Target, a bacterial thioredoxin family protein: MEIKVCGPGCAKCHEAERIVHEAIAESGVQATVEKVTDFNEIAKLGVFSTPAIIIDGQAKCVGKVPSKKDVLGWLK

Starting antibody Fv (heavy-chain residues prefixed H:, light-chain residues L:, target residues unprefixed, each chain numbered sequentially): VH: QVQLVQSGAEVKKPGSSVKVSCKASGGSFRRTNISWVRQAPGQGLEWMGGIILIVDEANYAQKFQGRVTITADESTSTAYMELSSLRSEDTAVYYCARNGDGIFGLLFWGQGTLVTVSS VL: DIQMTQSPSSLSASVGDRVTITCRASQSVHKYLNWYQQKPGKAPKLLIYAADRLQSGVPSRFSGSGSGTDFTLTISSLQPEDFATYYCQQHEDGISTFGQGTKVEIK

Co-folded model of the target and the binder:
Amino acid sequence: MEIKVCGPGCAKCHEAERIVHEAIAESGVQATVEKVTDFNEIAKLGVFSTPAIIIDGQAKCVGKVPSKKDVLGWLK
Amino acid sequence: QVQLVQSGAEVKKPGSSVKVSCKASGGSFRRTNISWVRQAPGQGLEWMGGIILIVDEANYAQKFQGRVTITADESTSTAYMELSSLRSEDTAVYYCARNGDGIFGLLFWGQGTLVTVSS
Amino acid sequence: DIQMTQSPSSLSASVGDRVTITCRASQSVHKYLNWYQQKPGKAPKLLIYAADRLQSGVPSRFSGSGSGTDFTLTISSLQPEDFATYYCQQHEDGISTFGQGTKVEIK
């Protein structure tokens, strides 16, 4: 499972990344997490606000910090 | 090339609704944001809302929350904006606009749709 | 919603002058800031995106700078075709806002 956390490294982006790592640890899912900070690369993924979470090429949330419950649901 | 073609001008009475269409051609529809921006005569640009097509999620400016609905139909590459409970101050040109590929700005704009609200 | 305050509301300048227009956001928008030019009867034209990136086909006399809350559009040597209204736009978190616009008149 490949997870992308998109954003320029703001506080919301760090919070989103932390929640993703917590959800991975809690679920036991084997996943890689990549930070994407380049604006052009983020735009190519079809997102234009941050933070954004993309799992296996599918955008799951854009422009907000997800809840851990949401992330756990996406990891199933 | 990318083109956005909007539905034609409309004259509406106060209290009614209007639905403006925006048909996109060229480029990828799925990987875009479509924004709706209006401009009253002699006034500035006002962002009303937009739809993030990759997550199928619409967002609205607080001023329009509850009156505007933005939707899209991927099969026809068409976005829609519906504004309800029209008032005379809603008289404006309504634009749809989308980002460029790999570009954060609204590069492509429709021709605009004049909506006139009068008795 | 994040408010964008644009200054000045209008200005007059001569051909060849350096023109500076500013935008201030009510909270940080990082570099999610675009600049547009609009001429009467036309849709807006994208000039600058991501605060400081010049869109293809836009003359190099246009430049953008800033990050966070304070942003500047500069026209290094004003030309007659630059008579227009200029807008900034933030799009940080899915809710976008335009500044009120700056009308540039050439005298």

All structures and binding effects described here were computed, not measured.

The first trial changed L:Glu92 to Ile, in CDR-L3. This variant was predicted to bind the target far better than the starting design. The glutamate had only grazed Lys12, Ser49 and Thr50, whereas with isoleucine the backbone at this position hydrogen-bonded to Thr50, including a link between the two main chains. An uncharged, aliphatic side chain may have let CDR-L3 settle against that target loop without the cost of shielding a carboxylate from water. Nearby, L:Tyr32 gave up its own hydrogen bond to Thr50. The variant became the incumbent.

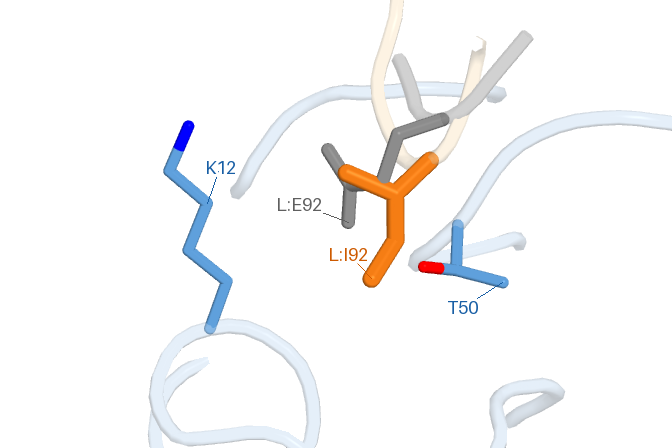
L:Glu92 to Ile beside Lys12 and Thr50, with the old side chain in gray, the new one in orange and target residues in blue. In every panel, a dashed line is a polar contact in that particular model; the discussion ignores those that don't recur across predictions.

The next trial combined H:Phe104 to Trp, in CDR-H3, with L:His30 to Gln, in CDR-L1. The model had this pair binding more loosely than the incumbent. Tryptophan kept the phenylalanine's contacts with Phe39, Ala43 and Phe48, reached Ile42 and hydrogen-bonded to the Phe39 backbone. Glutamine lay against Cys10, where histidine had touched Pro8. Meanwhile L:Ile92 lost its backbone hydrogen bonds to Thr50, which may have outweighed the gains. The decline could not be assigned to either mutation alone, and neither was kept.

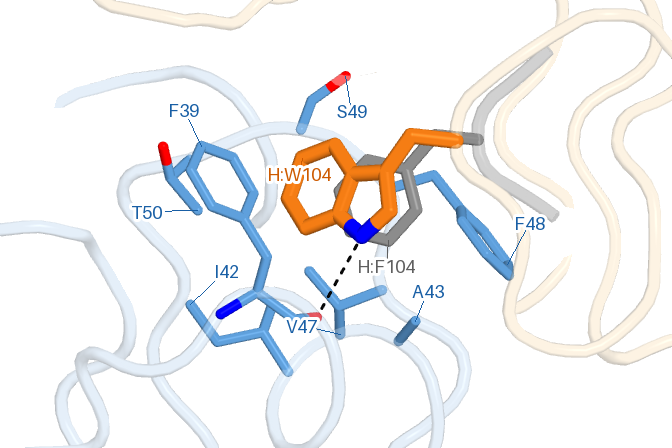
H:Phe104 to Trp, with Phe39, Ile42, Ala43 and Phe48 among the target residues shown.

Predicted binding after L:Tyr32 to His, in CDR-L1, was weaker than the incumbent's. Tyrosine had spanned Pro8, Phe39 and Thr50. Histidine held on to the latter two and hydrogen-bonded to Thr50, but no longer reached Pro8. The smaller, more polar ring probably covered this largely nonpolar patch less well, and the new hydrogen bond did not appear to compensate. Tyrosine stayed.

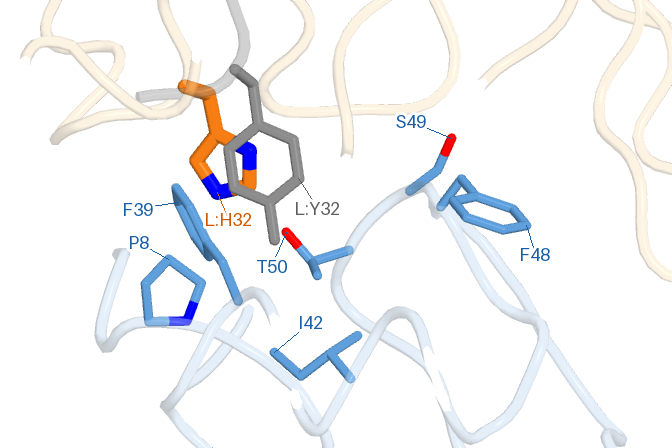
L:Tyr32 to His, shown with Pro8, Phe39, Thr50 and neighboring target residues.

H:Asn33 to Asp, in CDR-H1, was then tried together with H:Phe104 to Tyr. The pair was expected to leave the antibody far better able to bind the target. Aspartate rested against Phe48, which asparagine had only brushed. Tyrosine preserved the aromatic contacts with Phe39, Ala43 and Phe48 and added a hydrogen bond to the Phe39 backbone, a plausible benefit of putting a hydroxyl on a ring that already fitted. Elsewhere, H:Arg31 hydrogen-bonded to the Leu45 backbone, H:Ile54 met Gly46 and L:Ile92 leaned on Thr50, though it gave up part of its hydrogen bonding there. The trial did not separate the two mutations, and both were carried forward in the new incumbent.

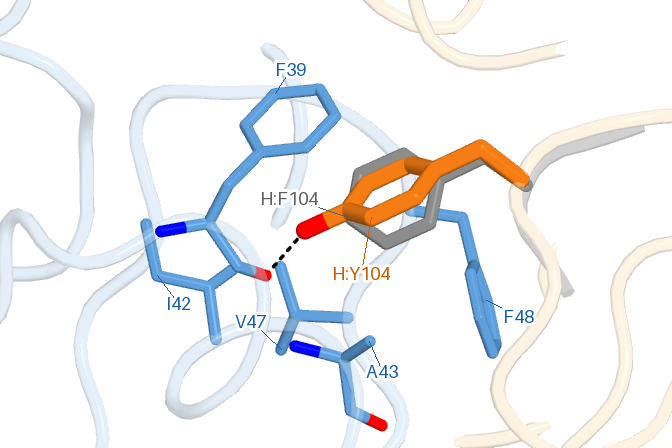
H:Phe104 to Tyr, shown with Phe39, Ile42, Ala43, Val47 and Phe48.

Another trial paired H:Tyr104 to Phe with L:Gly94 to Leu, in CDR-L3. By the model's reckoning, the result was a weaker binder than the incumbent. Phenylalanine maintained the nonpolar contacts and added Ile42, but had no hydroxyl to offer the Phe39 backbone. Leucine pressed against Gly63, which glycine had scarcely reached. The main-chain link from L:Ile92 to Thr50 disappeared, as did the hydrogen bond from L:His91 to the Phe48 backbone. The missing hydroxyl, a disturbed CDR-L3 or both could have been responsible, and the pair was dropped.

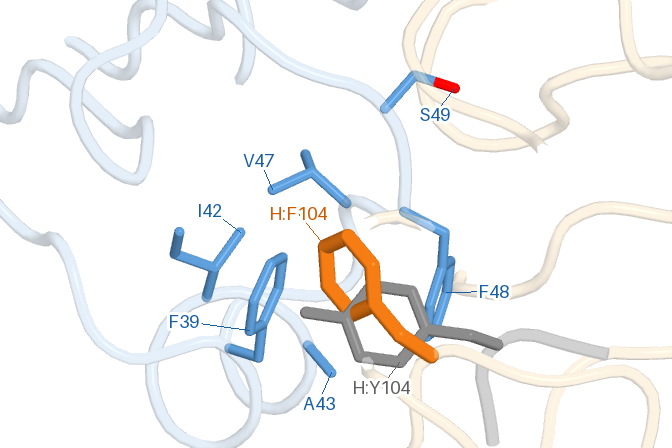
H:Tyr104 to Phe, with target residues including Phe39, Ile42, Ala43 and Phe48.

The L:Tyr32 to Trp variant bound the target far worse than the incumbent, according to the prediction. Like tyrosine, tryptophan touched Pro8, Phe39, Phe48 and Thr50, and it exchanged Ser49 for Ile42. Its neighbors shifted, however: L:His91 moved its hydrogen bond from the Phe48 backbone to Ser49, and L:Ile92 traded packing against Thr50 for an extra hydrogen bond. The larger ring may have crowded CDR-L3. Together with the histidine result, this suggested a site closely matched to tyrosine, which was retained.

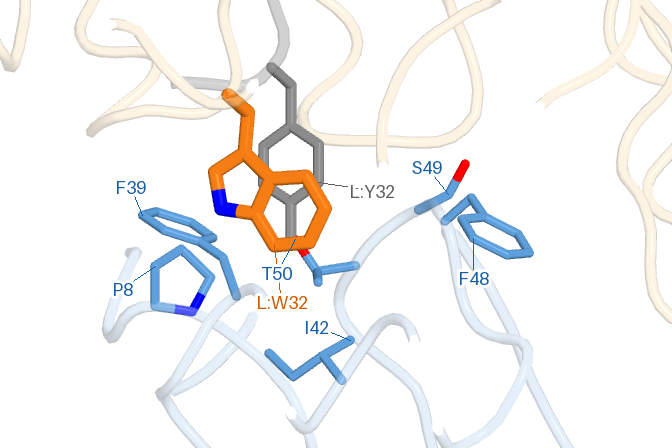
L:Tyr32 to Trp amid Pro8, Phe39, Ile42, Phe48, Ser49 and Thr50.

As for H:Asp33 to Pro, the modelled binding was looser than the incumbent's. Proline sat against Phe48 as aspartate had, and H:Thr32 joined it there. However, H:Arg31 lost its hydrogen bond to the Leu45 backbone and H:Ile54 left Gly46. Proline restricts the main chain and lacks an amide hydrogen, so it may have reshaped CDR-H1 unfavorably while preserving the local contact. Aspartate stayed.

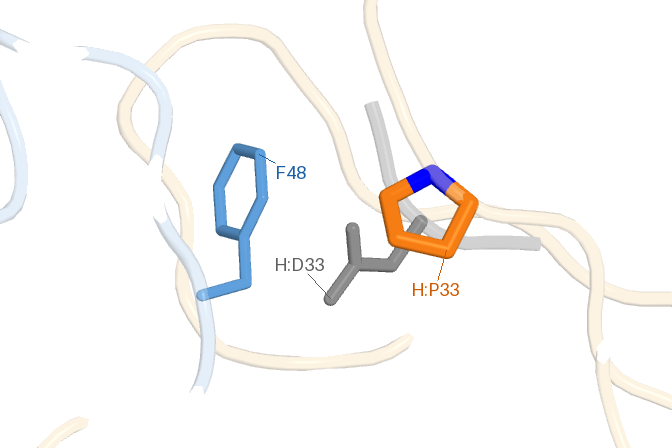
H:Asp33 to Pro next to Phe48.

Binding after H:Tyr104 to Arg was computed to be weaker. Arginine found no lasting partner on the target, giving up tyrosine's hydrogen bond and its contacts with Phe39, Ala43 and Phe48. The adjacent H:Ile103 stepped in against Phe39 and Ala43, but H:Asp33 came away from Phe48. A flexible, charged side chain seemed poorly suited to this hydrophobic surface between the target's helix and the following loop. The mutation was discarded.

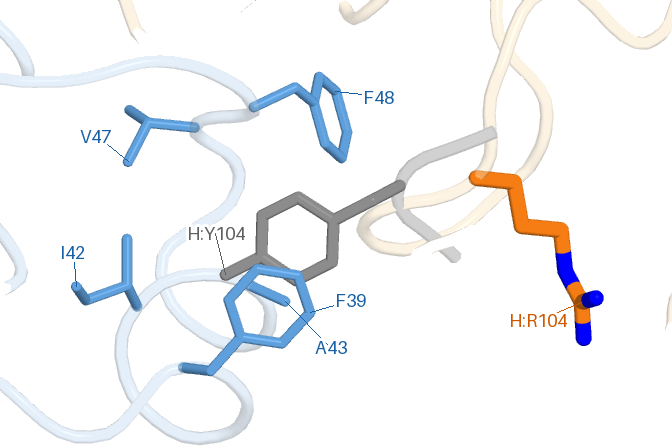
H:Tyr104 to Arg, shown with Phe39, Ala43, Phe48 and nearby target residues.

H:Glu57 to Gly, in CDR-H2, was predicted to leave the antibody less able to bind. Glutamate had formed a salt bridge with Lys64, in a target loop, and glycine made no persistent contact in its place. The contacts from H:Arg31 to Leu45 and from H:Ile54 to Gly46 also lapsed. Losing the charge pair was the likeliest cause, perhaps compounded by a more flexible CDR-H2. Glutamate was retained.

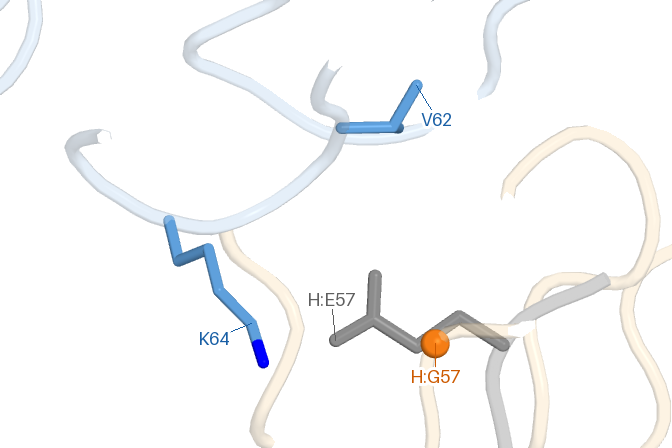
H:Glu57 to Gly near Val62 and Lys64.

L:Arg53 to Leu, in CDR-L2, was tested alongside L:Ile92 to Leu. The model judged this variant about as good a binder as the incumbent. L:Leu53 lost arginine's hydrogen bond to Asn40 and did not otherwise engage the target. L:Leu92 preserved the main-chain link to Thr50, with further hydrogen bonding replacing isoleucine's packing. Unless the two effects cancelled, the Asn40 bond mattered little and either aliphatic residue could serve at L:92. The incumbent was unchanged.

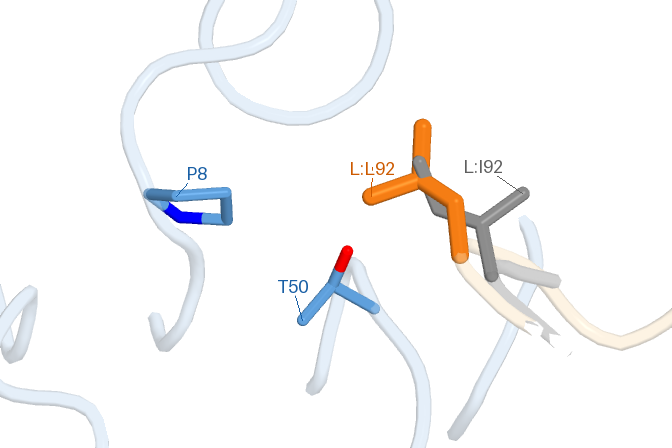
L:Ile92 to Leu beside Pro8 and Thr50.

The H:Gly102 to Leu variant, altered in CDR-H3, was modelled as binding the target better. Glycine had made only glancing contact with Ala43 and Phe48. Leucine lay against Ala43 and Lys44 on the target's helix, where it probably covered the alanine methyl group and the aliphatic stem of the lysine. No contacts were lost elsewhere, and L:Gly94 gained a main-chain hydrogen bond with Gly63. This variant became the incumbent.

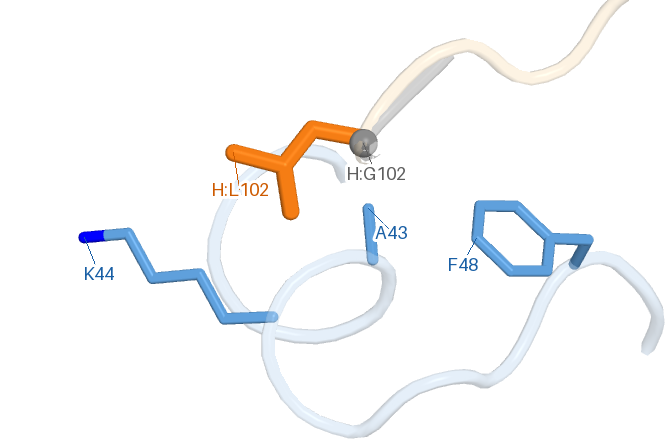
H:Gly102 to Leu, shown with Ala43, Lys44 and Phe48.

With L:Tyr32 to Glu, the antibody was expected to bind far more loosely than the incumbent. Glutamate touched Phe39 and hydrogen-bonded to Thr50, but lost tyrosine's packing against Pro8, Ser49 and Thr50. In the heavy chain, H:Tyr104 lost its hydrogen bond to Phe39, and H:Val55 withdrew from Lys60 and Cys61. A carboxylate was probably costly to bury here, and, as with histidine, a hydrogen bond to Thr50 did not seem to replace the tyrosine ring. The mutation was not kept.

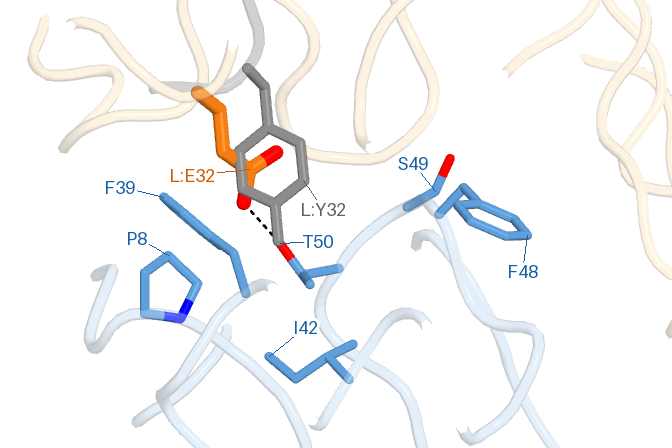
L:Tyr32 to Glu, with Pro8, Phe39, Ser49 and Thr50 among the target residues shown.

Predicted binding after L:Tyr32 to Met was far weaker than the incumbent's. Of tyrosine's partners, methionine kept only Phe39. L:Ile92 stopped packing against Thr50, and H:Val55 again left Lys60 and Cys61. Hydrophobicity alone appeared insufficient, most likely because a thin, flexible chain could not bridge the patch as a flat ring of the proper size did. Tyrosine remained.

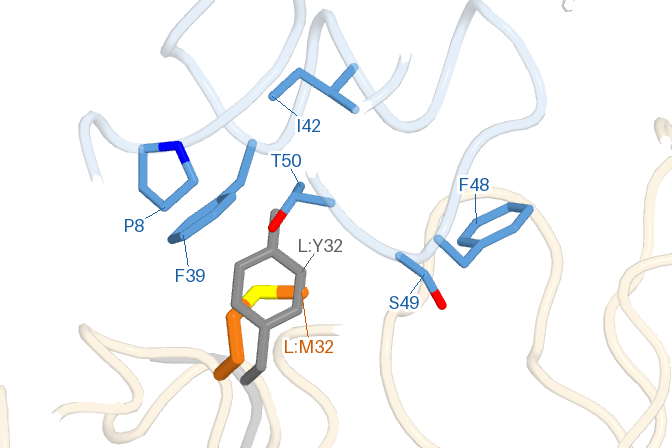
L:Tyr32 to Met, shown with Pro8, Phe39, Ser49, Thr50 and their neighbors.

H:Ile54 to Glu, in CDR-H2, left the antibody less able to bind in the model. Isoleucine had nestled against Gly46 and against Ala59 on a target strand, while glutamate merely skimmed Ala59. The neighboring H:Val55 also lost Cys61. These small, nonpolar target residues offered no countercharge, so the carboxylate probably favored the solvent. Isoleucine stayed.

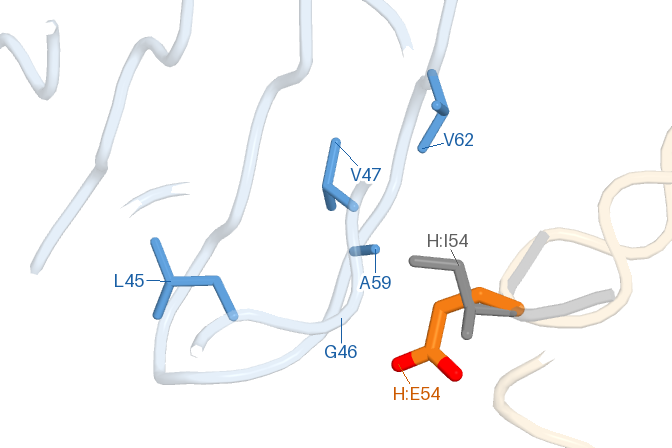
H:Ile54 to Glu, with target residues including Gly46, Ala59 and Val62.

H:Ile52 to Tyr, in CDR-H2, was combined with L:Ile92 to Ser. By the model's reckoning, this was a far weaker binder than the incumbent. Tyrosine kept isoleucine's contact with Val62 and extended to Ser49, while H:Asp33 lost Phe48. The serine backbone still hydrogen-bonded to Thr50, but the link between main chains and the isoleucine packing were gone, as was the bond from L:Gly94 to Gly63. Crowding by the tyrosine or poorer support for CDR-L3 could each have contributed. Neither mutation was kept.

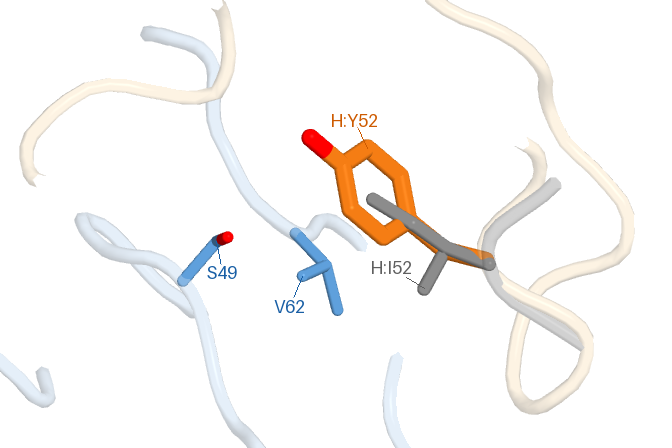
H:Ile52 to Tyr beside Ser49 and Val62.

The best design overall carried L:Glu92 to Ile, H:Asn33 to Asp, H:Phe104 to Tyr and H:Gly102 to Leu. It was predicted to bind far better than the starting design, and its interface was modelled with confidence.

Final sequence: VH: QVQLVQSGAEVKKPGSSVKVSCKASGGSFRRTDISWVRQAPGQGLEWMGGIILIVDEANYAQKFQGRVTITADESTSTAYMELSSLRSEDTAVYYCARNGDLIYGLLFWGQGTLVTVSS VL: DIQMTQSPSSLSASVGDRVTITCRASQSVHKYLNWYQQKPGKAPKLLIYAADRLQSGVPSRFSGSGSGTDFTLTISSLQPEDFATYYCQQHIDGISTFGQGTKVEIK

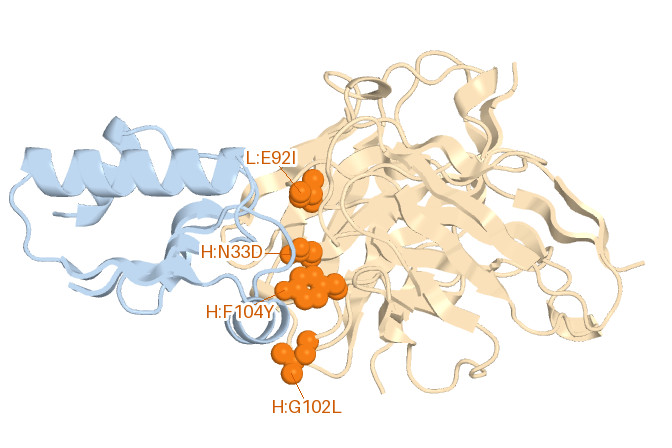
The whole final complex, with the target in pale blue, the antibody in pale orange and side chains that differ from the start as orange spheres.

The predictions favored a binder that covered the hydrophobic surface around Phe39, Ala43 and Phe48 while hydrogen-bonding to the nearby target backbone. Tyrosine at H:104 did both. Tyrosine at L:32 bridged Pro8, Phe39, Ser49 and Thr50, and outranked every replacement tried. Aliphatic side chains suited the surroundings: isoleucine or perhaps leucine at L:92 by Thr50, leucine at H:102 over Ala43 and Lys44, and isoleucine at H:54 by Gly46 and Ala59. The best design also placed H:Ile52 and H:Val55 along the strand bearing Val62, put H:Asp33 against Phe48, and tied CDR-L3 to the backbones of Phe48, Thr50 and Gly63. An acidic residue was favored at H:57 opposite Lys64, and L:Asp93 made a similar, untested pair with Lys12.

The predictions disfavored charged side chains at H:104, L:32 and H:54, proline at H:33, and a larger, smaller or more flexible residue at L:32. Extra local contacts were an unreliable guide, since several variants that gained them also disturbed the hold of CDR-L3 on Phe48 or Thr50 and were predicted to bind less well.